# Changing a minibinder against a bacterial DUF192 domain-containing protein

The starting design is a 73-residue, three-helix minibinder, and its target is a bacterial DUF192 domain-containing protein.

Starting design: NEELRRFMEERYRQLDFDNFGESIREMRRQFFEFLREQKQQGPADWVPGMPGGYFREFDEFMDELLREYLEQQ

Target: MPDHQATAIRRIFSRLTAALCLAAFCCLSGCRDAEKPALKTEEVRFTKEGVLEILSAESDSVLAVLEIEIADTEYETQTGLMYRKEMKDNRGMLFLFDAEEQHAFYMKNTLIPLDIIFIGSNREIATIRRNAQPLDEGSIPSGVPVQYVLEVNAGLSEQWGLEPGDRIRWERTD

Computed backbone of the complex, before any changes:
């Protein structure tokens, strides 16, 4: 029974896709201004909400400095970087959870390959999943309880020499 | 569900394939708001990740939109 509903929805939306193209055509004939698209969607794809530093456990040296978005609502944590086409190497997303617990992430609807850095309540890196692939819906568990997760472009955790035990600190700037 | 279908149809008409990433994220944000407006109890009643119902149908719709976008690239 669920397959019939999904099939019907696809047929309906296929017809609506055609109708939407016609509606977009009609909108163009009514508004000849060339500047409209950027004003109808989010203008800033990245909204800097803080600065984050990663510090070596061995030397206390700064291994990386990032501009971050902070995901701390249910919508933000469940959406993350989905549908983003790119992210600069000096940027990332920090997920803040209310309590230290096991978390599982996936790359569903995620178009950017990522390193996923799981961080304990003590702000120390616990585990790192490197090179999570776009659109992979497989579960990526933290393996241990964590309270923060930092997502950066794939490859950067190795480039920065990150190890379990390294620390993070951040400051909101929004 | 007719309310969900209307929601999806209205948002589909506003979808901008030239700015897909931002447009689709805005649609997803509006869907979370739609869920909150449909439920009158606290957040425990609309926790995302529940199998079936509105969330599954919307996920399938979003998957199809993403496939359509990627085919046009």

All structures and binding outcomes here are computed, and none has been checked by experiment.

The binder's second helix lies against the target's Tyr75, Gln78, Thr79 and Tyr83, and the loop after it reaches target Glu74 and Gln78. The first helix rests on target Phe13, while the third meets target Tyr83 and forms a salt bridge with target Lys108. Below, residues belong to the binder unless marked as the target's.

## p.Gly42Ile and p.Trp46Arg

Both changes fall in the loop, where Gly42 has no lasting contact and Trp46 leans on target Glu74. The result is a large predicted gain, and both are carried forward.

The binder shifts, bringing Ile42 against target Glu74. Arg46 lies along target Thr77, Gln78 and Phe105, hydrogen-bonds to the backbone of target Tyr106 and forms a salt bridge with target Glu151. Asp45 and Pro48 also gain contacts. Arginine's reach and positive charge plausibly suit this site, though either change could contribute.

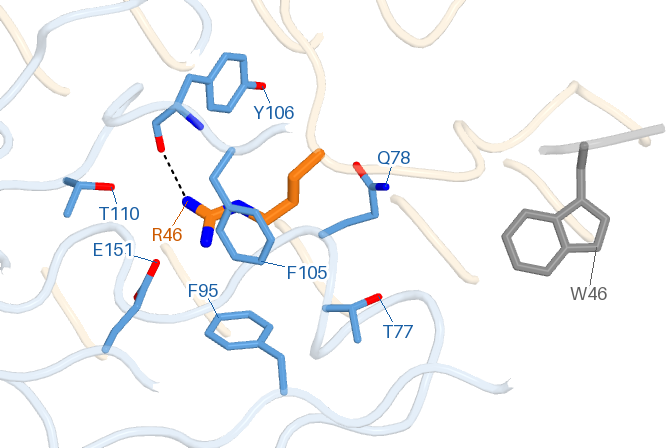
Close-up of p.Trp46Arg, with the old binder laid onto the new pose: old side chain gray, new one orange, and target residues, including Gln78, Phe105 and Glu151, blue. In every panel, a dashed line is a polar contact in that particular model; the text counts only contacts that most of the models share.

## p.Arg25Lys and p.Ala44Met

Arg25, in the second helix, hydrogen-bonds to the backbone of target Gly80 and Met82 and rests on target Tyr83. Ala44, in the loop, grazes target Gln78. Against the best design so far, the variant is predicted to be strongly deleterious and is dropped.

It cannot be placed reliably on the target. Lysine keeps the charge but may not reproduce arginine's hydrogen bonds, and methionine might crowd the loop.

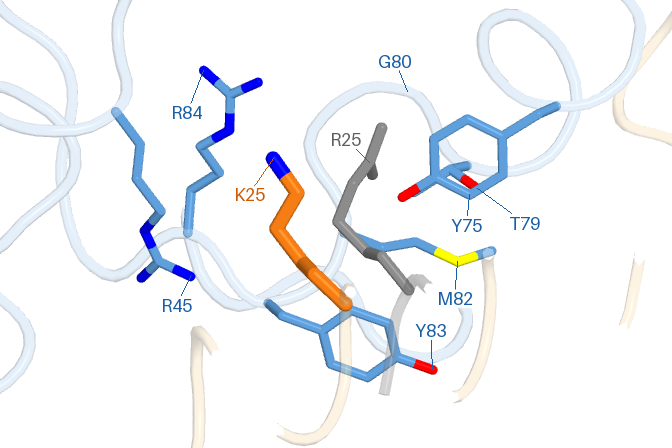
The p.Arg25Lys change beside target Gly80, Met82 and Tyr83.

## p.Phe32Ile and p.Arg36Ala

Further along that helix, Phe32 sits against target Tyr75 and Gln78, and Arg36 forms a salt bridge with target Glu74. A large predicted loss rules this pair out.

The modelled complex is uncertain. Losing an aromatic face, a charge pair or both could account for the result.

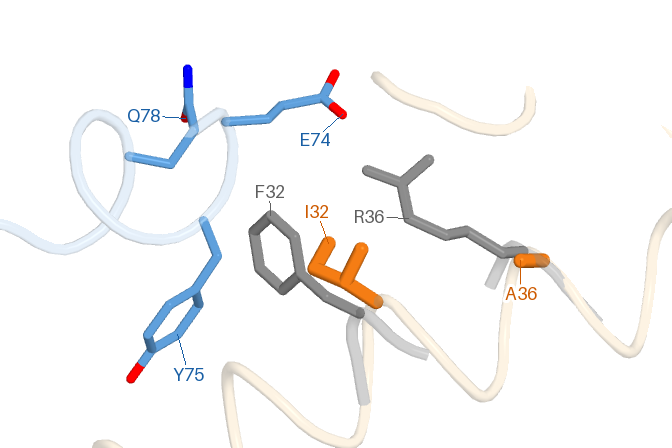
Changes p.Phe32Ile and p.Arg36Ala, laid onto the earlier pose near target Glu74, Tyr75 and Gln78.

## p.Ile24Met and p.Met62Ser

Ile24 in the second helix and Met62 in the third both touch target Tyr83. Changing them is predicted to be beneficial, and this variant becomes the best design so far.

Met24 keeps the contact, Ser62 only skims the ring, and Phe20 now joins in against it. Asp59 loses its salt bridge with target Lys108. A flexible methionine and a smaller neighbour may let the binder fit better around the tyrosine.

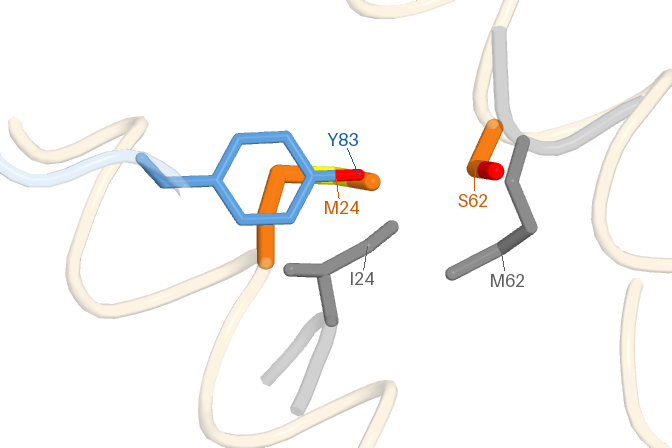
Changes p.Ile24Met and p.Met62Ser around target Tyr83.

## p.Arg28Met and p.Arg29Asp

In the second helix, Arg28 hydrogen-bonds to target Thr79 and the backbone of target Gln78, while Arg29 lies on target Tyr75. The predicted loss is large, so both arginines stay.

No dependable pose emerges. Methionine's side chain cannot donate those hydrogen bonds, and aspartate is probably too short to cover the tyrosine.

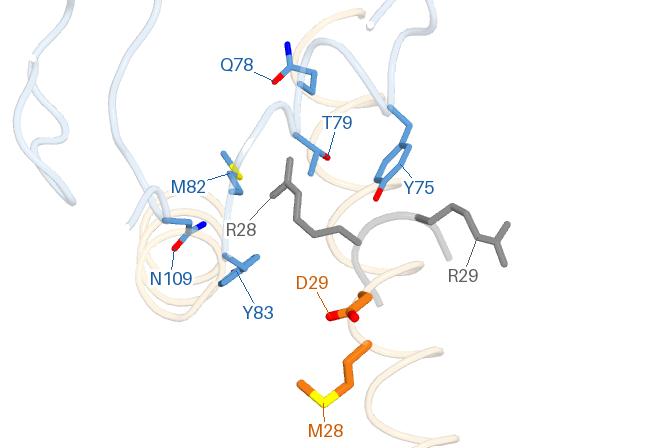
Changes p.Arg28Met and p.Arg29Asp on the earlier pose, with target Tyr75, Gln78 and Thr79.

## p.Phe20Leu and p.Pro43Ala

Phe20, in the second helix, contacts target Tyr83, and the loop backbone at Pro43 hydrogen-bonds to target Gln78. This pair is predicted to be highly deleterious and is set aside.

The binder's placement becomes unclear. Leucine offers less surface than phenylalanine, and removing proline may loosen the loop.

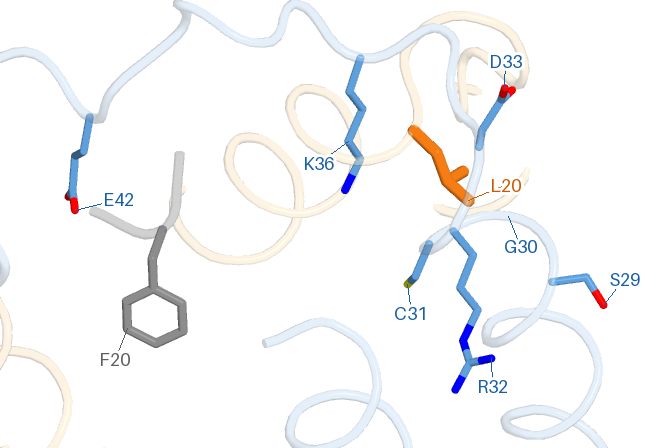
The p.Phe20Leu change on the earlier pose, near target Cys31, Lys36 and Glu42.

## p.Glu9Leu and p.Phe32Asn

Glu9, in the first helix, now has no persistent contact, whereas Phe32 nestles among target Glu74, Tyr75 and Gln78. The variant brings a large predicted loss and is discarded.

Its contacts cannot be assigned with confidence. Replacing a broad ring with a small amide seems the likelier cause.

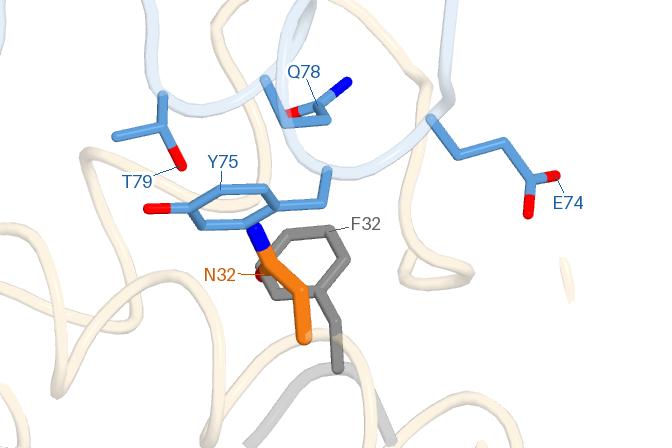
The p.Phe32Asn change on the earlier pose, facing target Glu74, Tyr75 and Gln78.

## p.Arg13Gln and p.Val47Ile

Arg13, in the first helix, has no regular target partner, and Val47, in the loop, brushes target Ala104 and Tyr106. Together the changes are predicted to be strongly deleterious, and neither is kept.

No reliable complex results, and the sparse original contacts do not explain why.

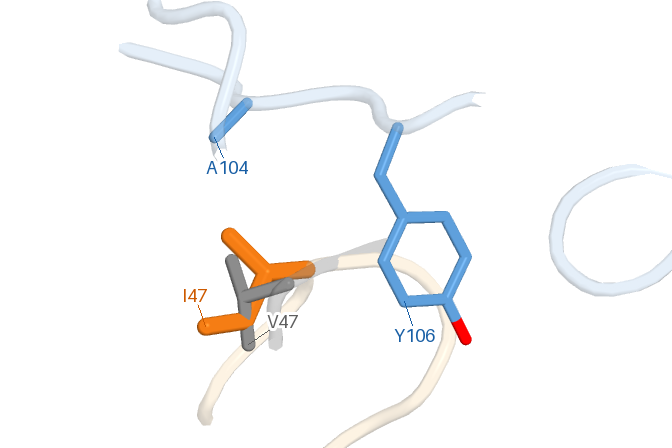
The p.Val47Ile change on the earlier pose, beside target Ala104 and Tyr106.

## p.Ile42Ser and p.Val47Leu

Within the loop, Ile42 rests on target Glu74, and Val47 lightly touches target Ala104 and Tyr106. The variant is predicted to be neutral, leaving the best design so far in place.

Ser42 hydrogen-bonds to target Glu74 and Leu47 settles against target Ala104, but Pro43 loses its backbone bond to target Gln78. These effects may cancel.

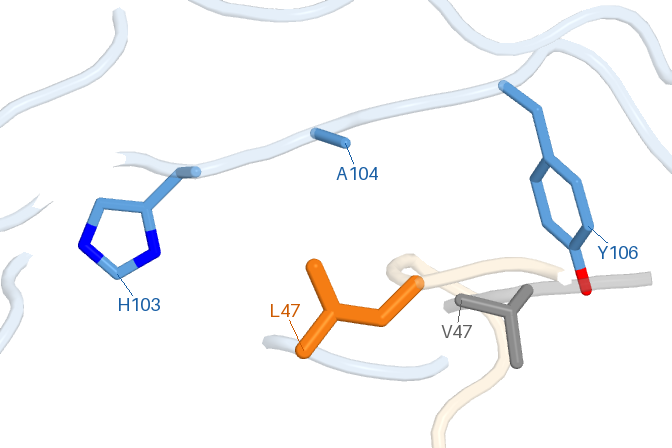
The p.Val47Leu change with target His103, Ala104 and Tyr106.

## p.Glu68Lys and p.Leu70Ala

In the third helix, Glu68 makes no sustained contact and Leu70 just reaches target Leu135. A predicted loss follows, and the pair is left behind.

The binder shifts and Asp59 regains its salt bridge with target Lys108, but neither new residue engages the target. The contacts offer no clear explanation.

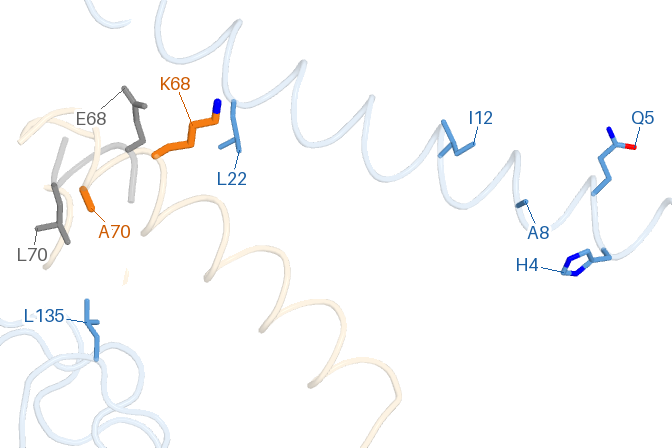
Changes p.Glu68Lys and p.Leu70Ala, with target residues including Ile12, Leu22 and Leu135.

## p.Phe32Gly and p.Ile42Met

Phe32 and Ile42 both contact target Glu74, with the ring also covering target Tyr75 and Gln78. Here the predicted loss is large, and both residues are retained.

The model finds no convincing arrangement. Glycine removes the ring and may destabilize the helix, while methionine's share is unknown.

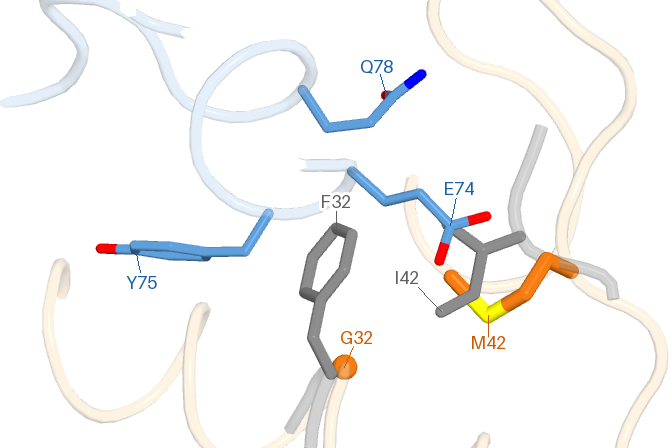
Changes p.Phe32Gly and p.Ile42Met on the earlier pose, by target Glu74, Tyr75 and Gln78.

## p.Arg13Ile and p.Asp45Ser

Arg13 lacks a stable contact, while Asp45, in the loop, hydrogen-bonds to target Gln78 and the backbone of target Ala104. The pair is predicted to be neutral and is not adopted.

The pose shifts, and Ser45 keeps the bond from its own backbone to target Gln78. The lost bond to target Ala104 therefore appears dispensable.

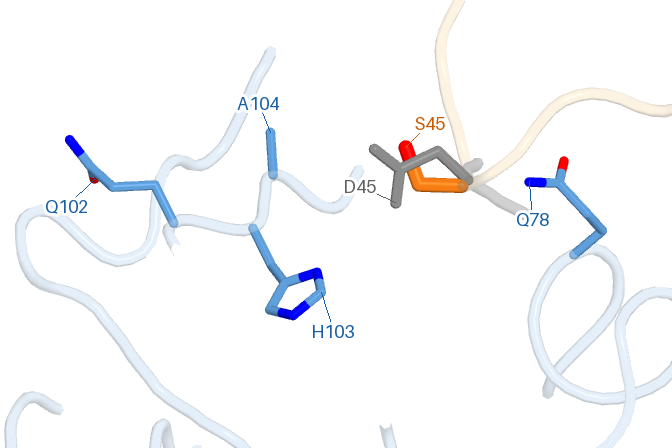
The p.Asp45Ser change near target Gln78, His103 and Ala104.

## p.Tyr12Phe and p.Phe32Glu

Tyr12, in the first helix, lies against target Phe13, and Phe32 covers target Glu74, Tyr75 and Gln78. Predicted to be severely deleterious, this variant goes no further.

Its position on the target is unresolved. Glu32 could be repelled by target Glu74, though losing the Tyr12 hydroxyl may also matter.

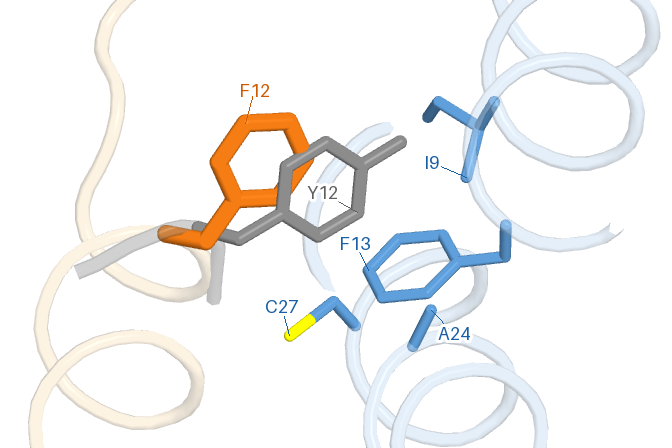
The p.Tyr12Phe change on the earlier pose, near target Ile9 and Phe13.

## p.Phe32Glu and p.Asp45Ser

The same replacement of the ring beside target Glu74 now accompanies a change to Asp45, which bonds to target Gln78 and Ala104. The outcome is a large predicted loss, and the best design so far stands.

Again the pose is uncertain. Because p.Asp45Ser appears in a neutral variant, p.Phe32Glu is the probable cause.

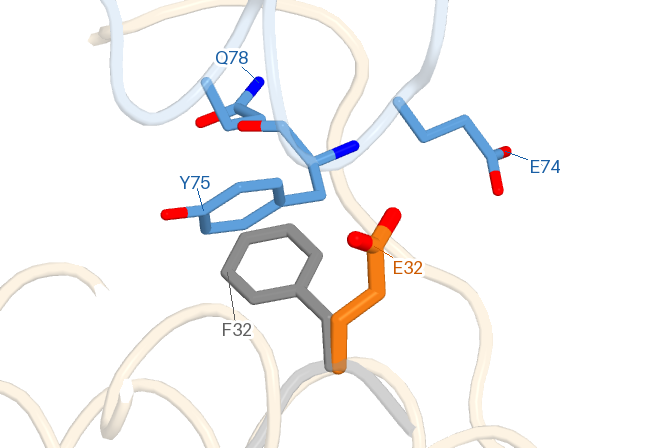
The p.Phe32Glu change on the earlier pose, among target Glu74, Tyr75 and Gln78.

## p.Ala44Leu and p.Leu70Trp

Ala44 and Leu70 make glancing contact with target Gln78 and Leu135, respectively. Enlarging both is predicted to be strongly deleterious, so neither change is kept.

The binder moves, Leu44 still only grazes target Gln78, and Trp70 finds no lasting partner. The extra bulk may disturb the fit without adding useful contact.

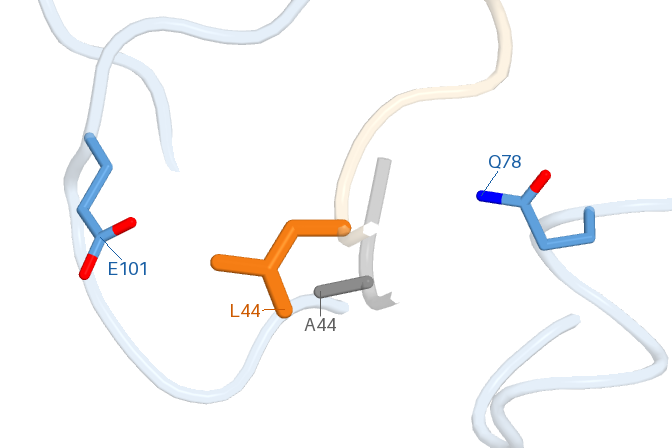
The p.Ala44Leu change with target Gln78 and Glu101.

## p.Arg5Met and p.Tyr12Leu

In the first helix, Arg5 has no consistent contact and Tyr12 meets target Phe13. This variant shows a large predicted loss and is dropped.

No trustworthy placement is found. Leucine may match the target's ring less well than tyrosine does, but an effect of p.Arg5Met cannot be excluded.

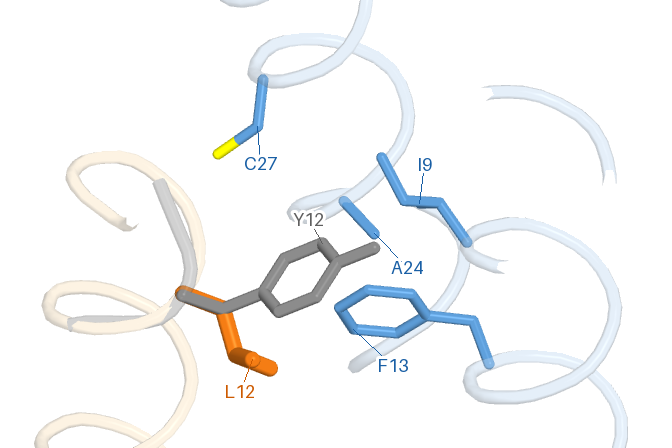
The p.Tyr12Leu change on the earlier pose, beside target Ile9 and Phe13.

## The design with p.Ile24Met, p.Gly42Ile, p.Trp46Arg and p.Met62Ser

The best design overall carries these four changes, with a confidently modelled interface and a large predicted gain over the start.

Final design: NEELRRFMEERYRQLDFDNFGESMREMRRQFFEFLREQKQQIPADRVPGMPGGYFREFDEFSDELLREYLEQQ

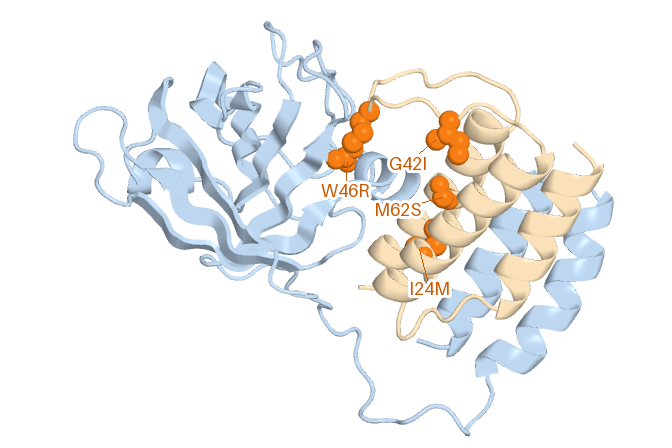
The whole final complex, with the target pale blue, the binder pale orange and side chains that differ from the start as orange spheres.

## What this target wants from a binder

The predictions favor a second helix fitted along the target from Glu74 to Tyr83. Aromatic Phe32 has the strongest support, since every variant replacing it shows a large predicted loss. The paired changes also suggest keeping arginine at 25 and 28 for hydrogen bonds, at 29 against target Tyr75, and at 36 opposite target Glu74. Around target Tyr83, the favored combination is hydrophobic Phe20 and Met24 with a small Ser62.

In the loop, the predictions favor a long, positive Arg46 reaching target Glu151, together with Ile42, although serine appears tolerated at 42 and 45. Pro43 and, against target Phe13, Tyr12 seem worth preserving.

They disfavor aliphatic, small, polar or acidic replacements at 32, and added bulk at 44, although no change is tested alone. Even changes with little target contact can accompany a predicted loss, so peripheral positions should not be assumed free to vary.